# Changing a minibinder against a DUF4440 protein

The target is a DUF4440 domain-containing protein from Actinomycetes, possibly just one domain of it. Its site combines an alanine-rich helix, dotted with charged and polar residues, and a neighbouring strand.

Target sequence: MTASTTDHGNALTDTDRAEIAAMPGRLVQAWAAHDATAFAELFAPDGTMILPGVYRKGRADIREFMAQAYEGPYKDTRVTGSPLDIKPLGAGAVALLTEGGVLAAGETALADSAAIRASWILVRQEDRWQLAVYQNSPRDPA

Starting binder, a helical design of 68 residues: SFFSLSKGMSLEDAQEIEEELLLAIIKARRNGKEPTPEQYEMLRELYEAFGMDFDKQLEFFEKFLIED

Co-folded model of the target and the binder:
């Protein structure tokens, strides 16, 4: 175990900031490729994905869910998103807040009814940032 | 152009380029400098290919860097 060199709170390095900032693009790209393995690898080994009606824990569970979804309700879809905020949560942990949603097959504009907001609870683990929890909910009330 | 270069690249390579560009932009701005126009253009083209809003992403990073 090495001692921390940044003992003045939860400061993020420039490398940390770049890696965190690139997480949404990695998810968008994995989704565009319908690559369930790449999607699941965004998560920590015991990471949790929470969507409306969906609770999946661990990379294998997430991969299986996404693989089936890409053959069904997510087929030919894309996702998009934009950052809203980042909140340090302590050493090696941040909350990244985003807005976005699933683009229906062939659509380039996000429907209001598909808009979501999301929390990405990111932890630094295995020398990289990974999702401990991803949770989203609809932007607008039903 | 960036897209001419990127057409032969894997998705993983494109993701690495995104991180490298973001890091370069962050470092420049935190040292009171501007990234090169080419760095901005490469990132813009990448986000357009992803369907992500370049201006919103960059605005977020500027705010994130200022609140350091």
């Amino acid at each position: 175990m090495t001692a921390s060199t940044t003992d003045h709170g939860n400061a993020l390095t420039d490398t940390d900031r770049a890696e965190i900032a690139a997480m949404p693009g990695r998810l968008v790209q994995a989704w565009a490729a319908h690559d369930a393995t790449a999607f699941a690898e965004l998560f920590a080994p015991d990471g949790t994905m929470i969507l409306p009606g969906v609770y999946r824990k661990g990379r294998a569970d997430i991969r299986e869910f996404m693989a089936q979804a890409y053959e069904g309700p997510y087929k030919d879809t894309r996702v998009t998103g934009s950052p809203l905020d980042i909140k340090p949560l302590g050493a090696g942990a941040v909350a990244l807040l985003t807005e976005g949603g699933v683009l229906a097959a062939g659509e380039t504009a996000l429907a209001d009814s598909a808009a979501i907001r999301a929390s990405w609870i990111l932890v630094r683990q295995e020398d990289r940032w990974q999702l401990a929890v991803y949770q989203n909910s609809p932007r607008d009330p039903a | 152009s960036f897209f001419s270069l990127s057409k032969g690249m894997s998705l993983e390579d494109a993701q690495e380029i995104e991180e490298e560009l973001l890091l370069a932009i962050i470092k420049a701005r935190r040292n009171g400098k501007e990234p090169t126009p080419e760095q901005y253009e490469m990132l813009r083209e990448l986000y357009e290919a992803f369907g992500m809003d370049f201006d919103k992403q960059l605005e977020f990073f500027e705010k994130f860097l200022i609140e350091d």

All structures and effects on binding described here come from computation, not measurement.

## E18Q

What does E18Q do in binder helix 2? The modelled interaction stays about the same, so the starting design is kept. Glutamate rests on target A22, while glutamine hydrogen-bonds to that residue's backbone and to target Q29. Binder K56 loses its salt bridge to target E99, perhaps offsetting these bonds.

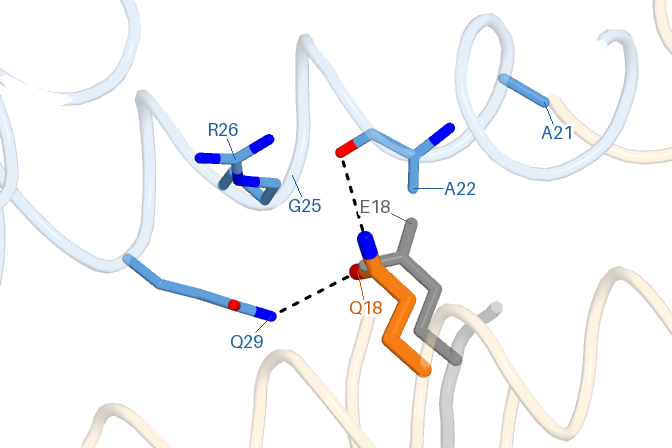
E18Q near target A22 and Q29, with the old side chain gray, the new one orange and target residues blue. Only one of the repeated predictions is pictured each time, with dashes for its possible hydrogen bonds; only those that persist from model to model count as bonds in the text.

## L22Y, G51S and K56H

How do L22Y, G51S and K56H fare together? They are predicted to destabilize the complex. Tyrosine covers target A18, A21 and A22 as leucine does, and the loop serine keeps a backbone hydrogen bond to target T80. In helix 4, histidine meets target P83 but gives up lysine's salt bridge to E99, one possible cost.

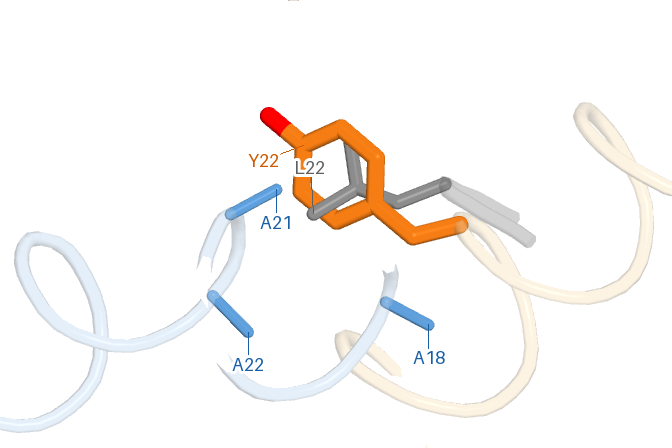
L22Y beside target A18, A21 and A22.

## E19N, Q57E and F64K

What follows from E19N, Q57E and F64K? The modelled interaction gets much weaker. Asparagine removes a negative charge near the target's own E19 but hardly reaches the surface. Position 57 stays on target P83. Lysine trades phenylalanine's packing against target L12 and I86 for a salt bridge to D85, suggesting that better charge pairing cannot replace the lost packing.

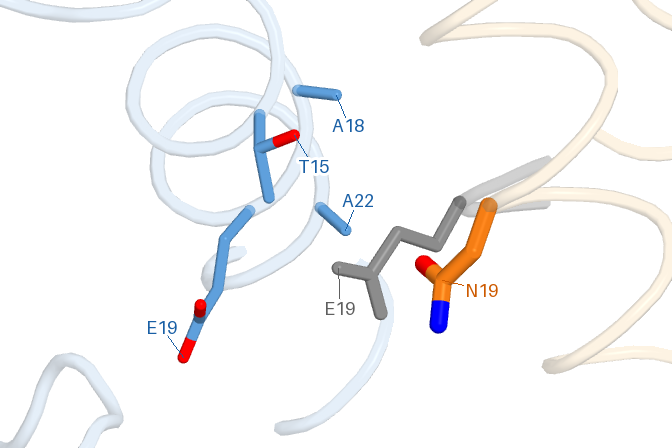
E19N near target A18, E19 and A22.

## F50L, M52N and Q57I

What about F50L, M52N and Q57I? They are expected to hurt badly. Leucine in helix 3 still meets target Q29, and isoleucine stays on target P83. In the loop, methionine's cover of target P24, G25 and V28 gives way to asparagine's hydrogen bonds with T80 and G81. Uncovering that nonpolar patch may be costly.

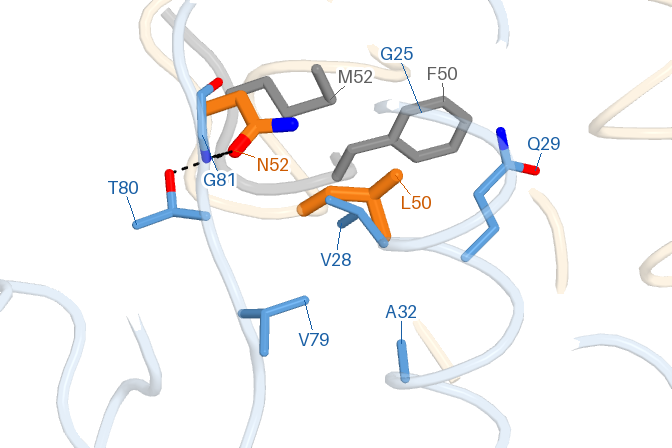
F50L and M52N near target V28, Q29, T80 and G81.

## I26L, M52E and F64Y

Do I26L, M52E and F64Y help or hurt? This variant is predicted to destabilize the complex greatly. Each new side chain reaches less of the target: leucine loses A18, glutamate loses P24 and G25, and tyrosine loses L12. Glutamate also brings a charge against nonpolar target V28, which is probably unfavorable.

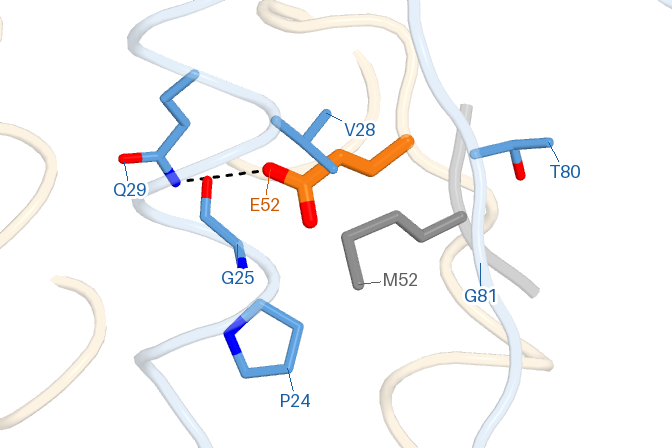
M52E beside target P24, G25 and V28.

## L22I

What happens with L22I in helix 2? It is predicted to stabilize the complex and becomes the best design so far. Both isomers cover target A18, A21 and A22. Elsewhere, binder F64 gains contact with target D85, and binder L65 a backbone hydrogen bond to target R17. Isoleucine branches nearer the backbone and may seat the helix better on these small alanines.

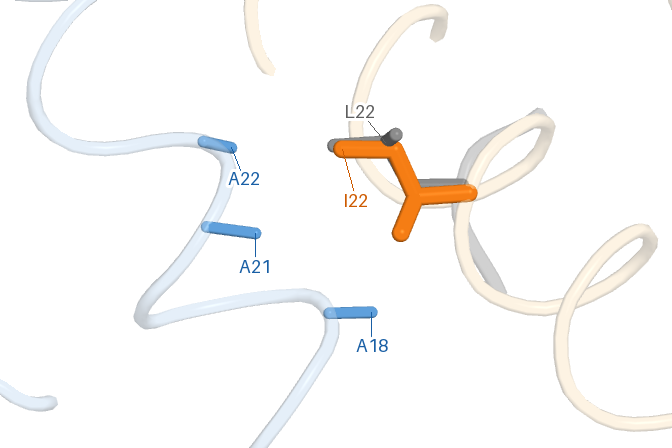
L22I against target A18, A21 and A22.

## F2Y, A49L and L65F

With I22 carried forward, what do F2Y, A49L and L65F do? The modelled interaction is essentially unchanged. Position 2 stays off the interface, and position 49 gains a backbone hydrogen bond to target R78. At 65, phenylalanine keeps leucine's contact with target R17 and adds I20, A21 and I86, to no evident benefit.

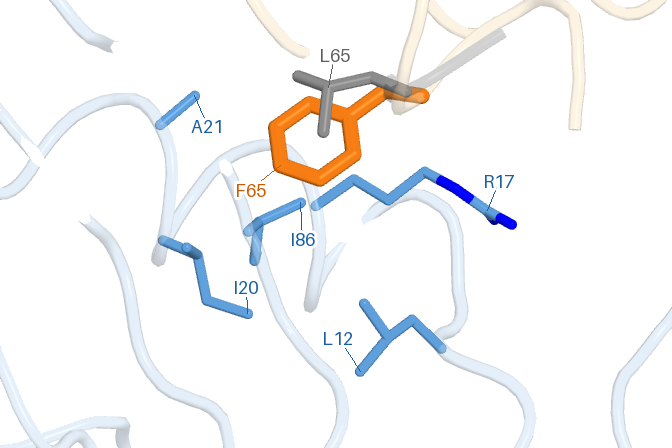
L65F among target R17, I20, A21 and I86.

## L65F

And L65F alone? It is expected neither to help nor to hurt, so leucine stays. The ring again reaches beyond target R17 to I20, A21 and I86. The contacts do not explain why this extra nonpolar packing brings no gain.

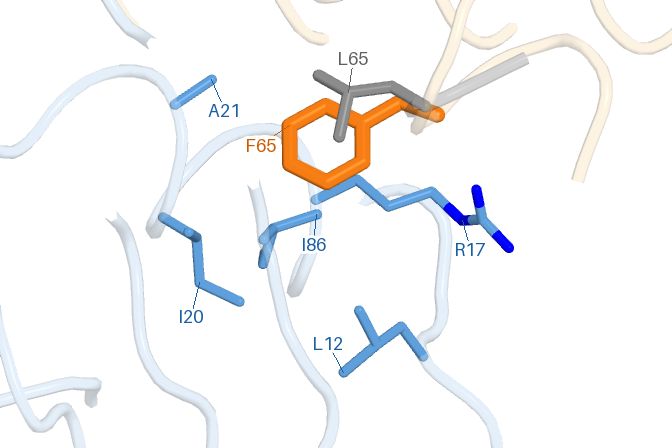
L65F with target L12, R17, I20, A21 and I86.

## Q15G, L23V and F60N

What comes of Q15G, L23V and F60N? The modelled interaction gets weaker. In helix 2, glycine and valine only graze target R26 and D14, respectively. In helix 4, phenylalanine spans target P83 through I86, whereas asparagine holds only P83, albeit with a hydrogen bond. Any of these smaller side chains could contribute.

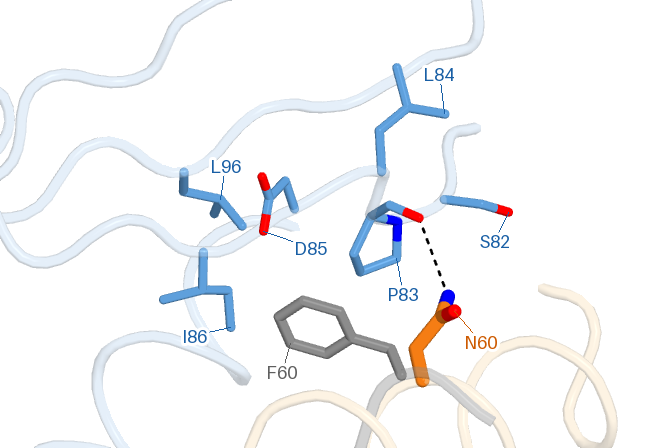
F60N beside target P83, L84, D85 and I86.

## I22F

How does the binder take I22F? This change is expected to hurt greatly. The ring meets the same target alanines as isoleucine, but the helix 4 contacts gained with L22I, to target D85 and R17, disappear. Its bulk may shift how the whole binder sits.

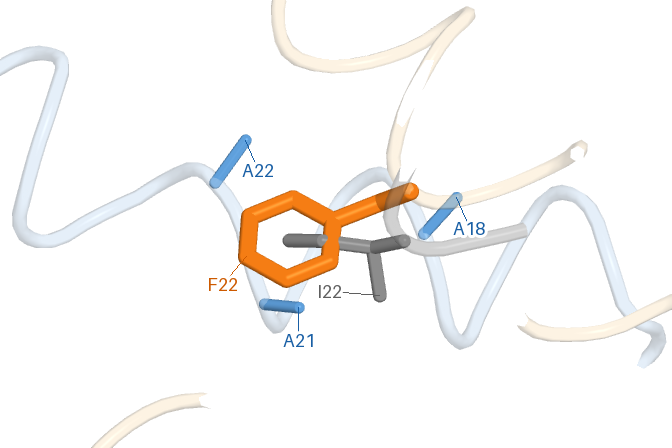
I22F against target A18, A21 and A22.

## E18Q, F50Y and F64Y

What follows from E18Q, F50Y and F64Y? The modelled interaction gets stronger, and all three join I22 in the best design so far. Glutamine again replaces simple packing with hydrogen bonds to target Q29 and the A22 backbone, and also touches G25. The ring at 50 shifts from target G25 and Q29 to V28, Q29 and A32. The ring at 64 stays on target D85 and I86, though its backbone bond to R17 is lost.

The amide and the ring at 50 may complement each other around target Q29, but no single change can take the credit.

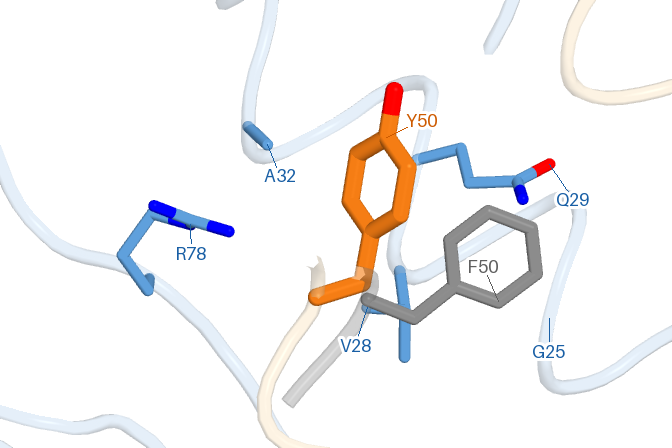
F50Y near target G25, V28, Q29 and A32.

## L23Q, Y50I and Y64S

On this new background, how do L23Q, Y50I and Y64S fare? They are predicted to destabilize the complex. Glutamine exchanges leucine's contact with target D14 for a hydrogen bond to T15. Isoleucine falls short of target A32, and serine scarcely reaches target D85 and I86. Losing the broad aromatic surfaces is a plausible cause.

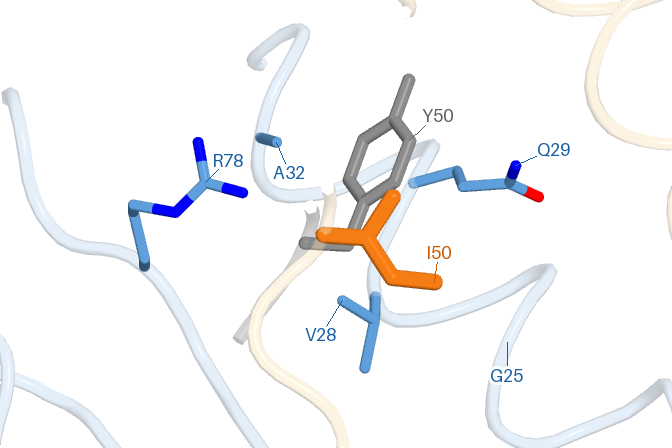
Y50I near target V28, Q29 and A32.

## S4K

What does S4K do in helix 1? Predicted stability holds about level, and the change is not kept. Neither serine nor lysine makes lasting contact with the target, so the added charge probably faces solvent.

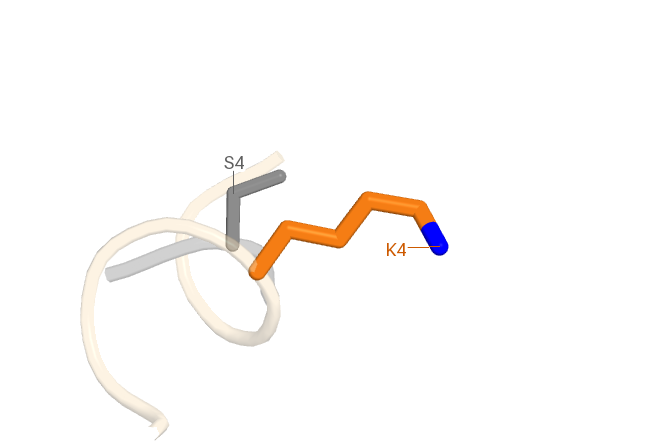
S4K, with no target residue close enough to be drawn.

## I26V, R30K and Q57E

What is the effect of I26V, R30K and Q57E? The modelled interaction becomes far weaker. Valine touches target D14 in place of R17 and A18. Lysine keeps arginine's salt bridge to target D14 but no longer lies against R17, while glutamate settles on target P83. Reduced packing around target R17 may matter, as may the new charge at 57.

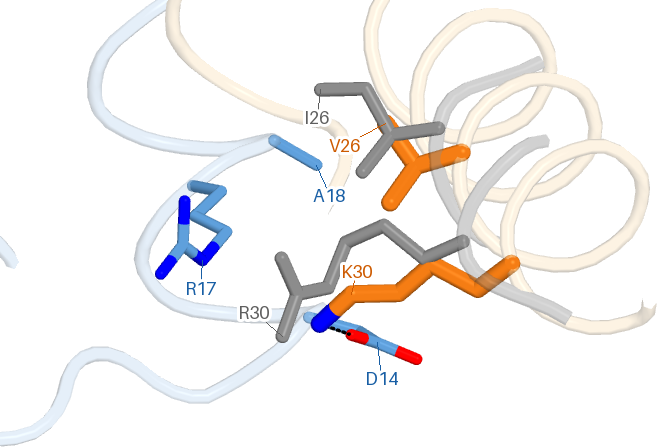
R30K and I26V near target D14, R17 and A18.

## R30H, F60W and Y64K

How about R30H, F60W and Y64K? Together they are expected to hurt. Histidine swaps the salt bridge with target D14 for a hydrogen bond, tryptophan loses target L84, and lysine only brushes target D85 and I86, where tyrosine sits closely. The hold on both helix and strand appears to loosen.

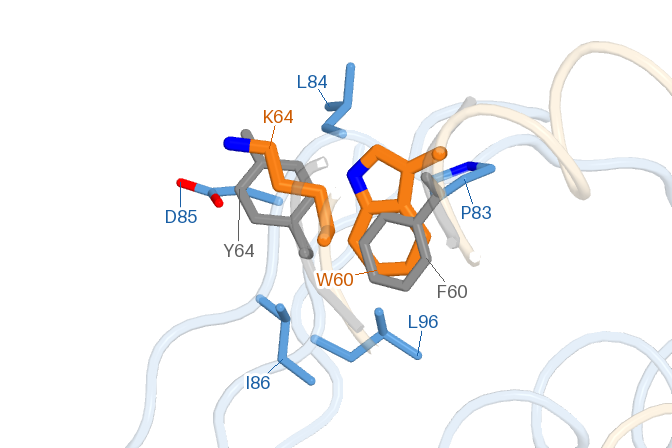
F60W and Y64K along target P83, L84, D85 and I86.

## M52L, Y64K and L65G

What do M52L, Y64K and L65G bring? They are predicted to destabilize the complex severely. Leucine keeps methionine's contact with target V28 but not G25. Lysine replaces ring packing with a salt bridge to target D85, and glycine retains only the backbone bond to target R17. Again, a new charge pair seems a poor exchange for packing.

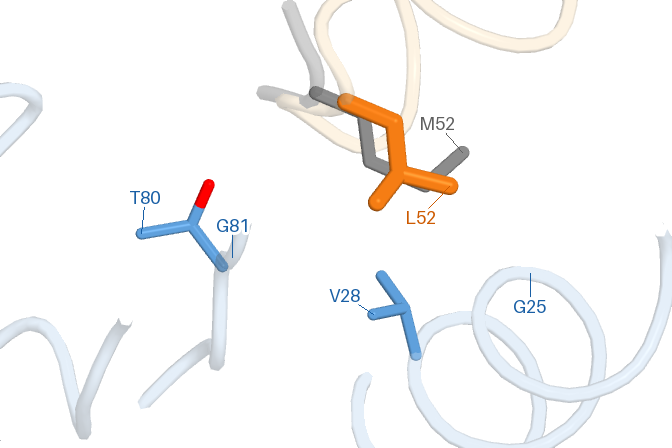
M52L beside target G25 and V28.

## E19D, A49F and D53Y

Where do E19D, A49F and D53Y lead? The modelled interaction hardly moves, and none is kept. Aspartate leaves the like charge of target E19 and pairs with target R26. Position 49 gains a backbone bond to target R78, while loop position 53 stays peripheral. These contacts leave the lack of gain unexplained.

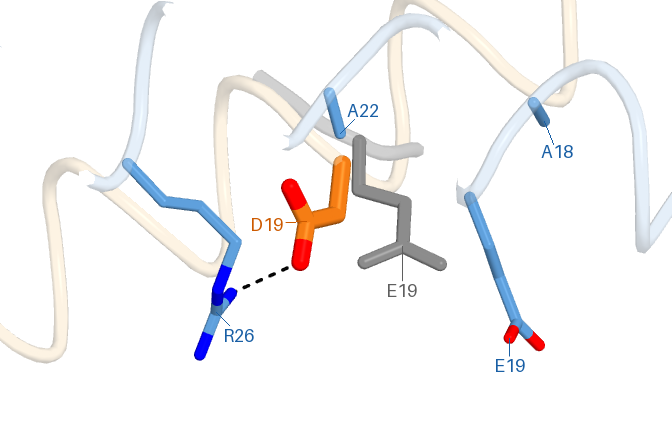
E19D near target E19, A22 and R26.

## L23I, D53L and Y64W

What happens with L23I, D53L and Y64W? They are expected to hurt a great deal. Isoleucine loses leucine's contact with target D14, and position 53 remains marginal. Tryptophan leaves target D85, keeps I86 and reaches L12, R17 and I20. Binder F60 loses target L96, so the larger ring may disturb its neighbour's fit.

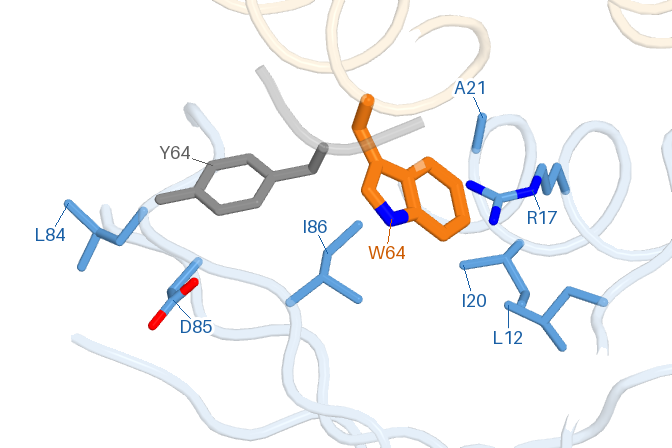
Y64W among target L12, R17, I20, D85 and I86.

## L65E

What does L65E do in helix 4? The modelled interaction gets weaker. Leucine lies against target R17 and bonds to it through the backbone. Glutamate, despite its complementary charge, makes no lasting contact, which suggests that this position works through nonpolar packing.

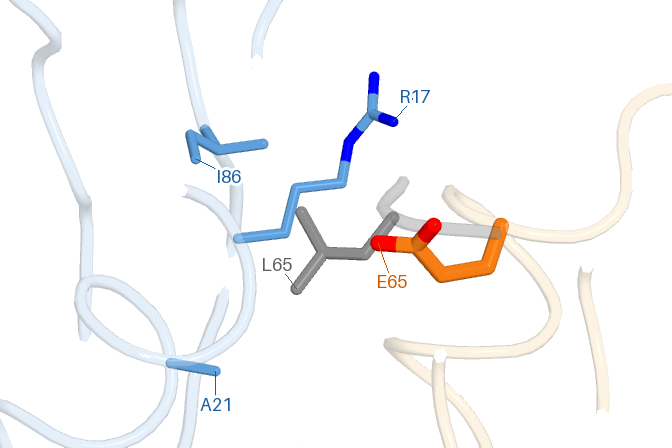
L65E near target R17, A21 and I86.

## What this target wants from a binder

The best design overall carries E18Q, L22I, F50Y and F64Y, and its modelled interaction is far stronger than that of the start.

Final sequence: SFFSLSKGMSLEDAQEIQEELILAIIKARRNGKEPTPEQYEMLRELYEAYGMDFDKQLEFFEKYLIED

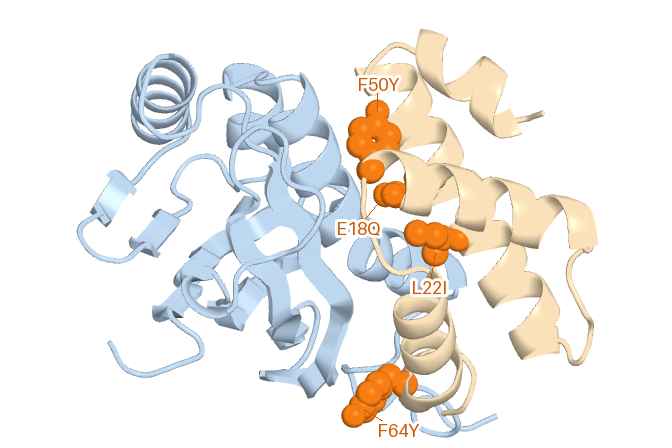
The final complex, with the target pale blue, the binder pale orange and side chains that differ from the start as orange spheres.

Along the target helix, the predictions favor isoleucine at binder position 22, over target A18, A21 and A22. Binder L23 and I26 extend that packing, and binder R30 pairs with target D14. Around target G25, V28 and Q29, they favor methionine at binder position 52, with glutamine at 18 and tyrosine at 50, the latter two supported only jointly with F64Y.

Along the target strand from P83 to I86, they favor phenylalanine at binder position 60 and tyrosine at 64. Position 65 accepts leucine or phenylalanine against target R17.

The clearest things to avoid are phenylalanine at 22 and glutamate at 65, each predicted to hurt alone. Combined variants also caution against replacing binder M52, putting small polar or charged residues in place of the interface rings, and enlarging 64 to tryptophan. Overall, the predictions favor close, well-sized packing over simply adding contacts or salt bridges.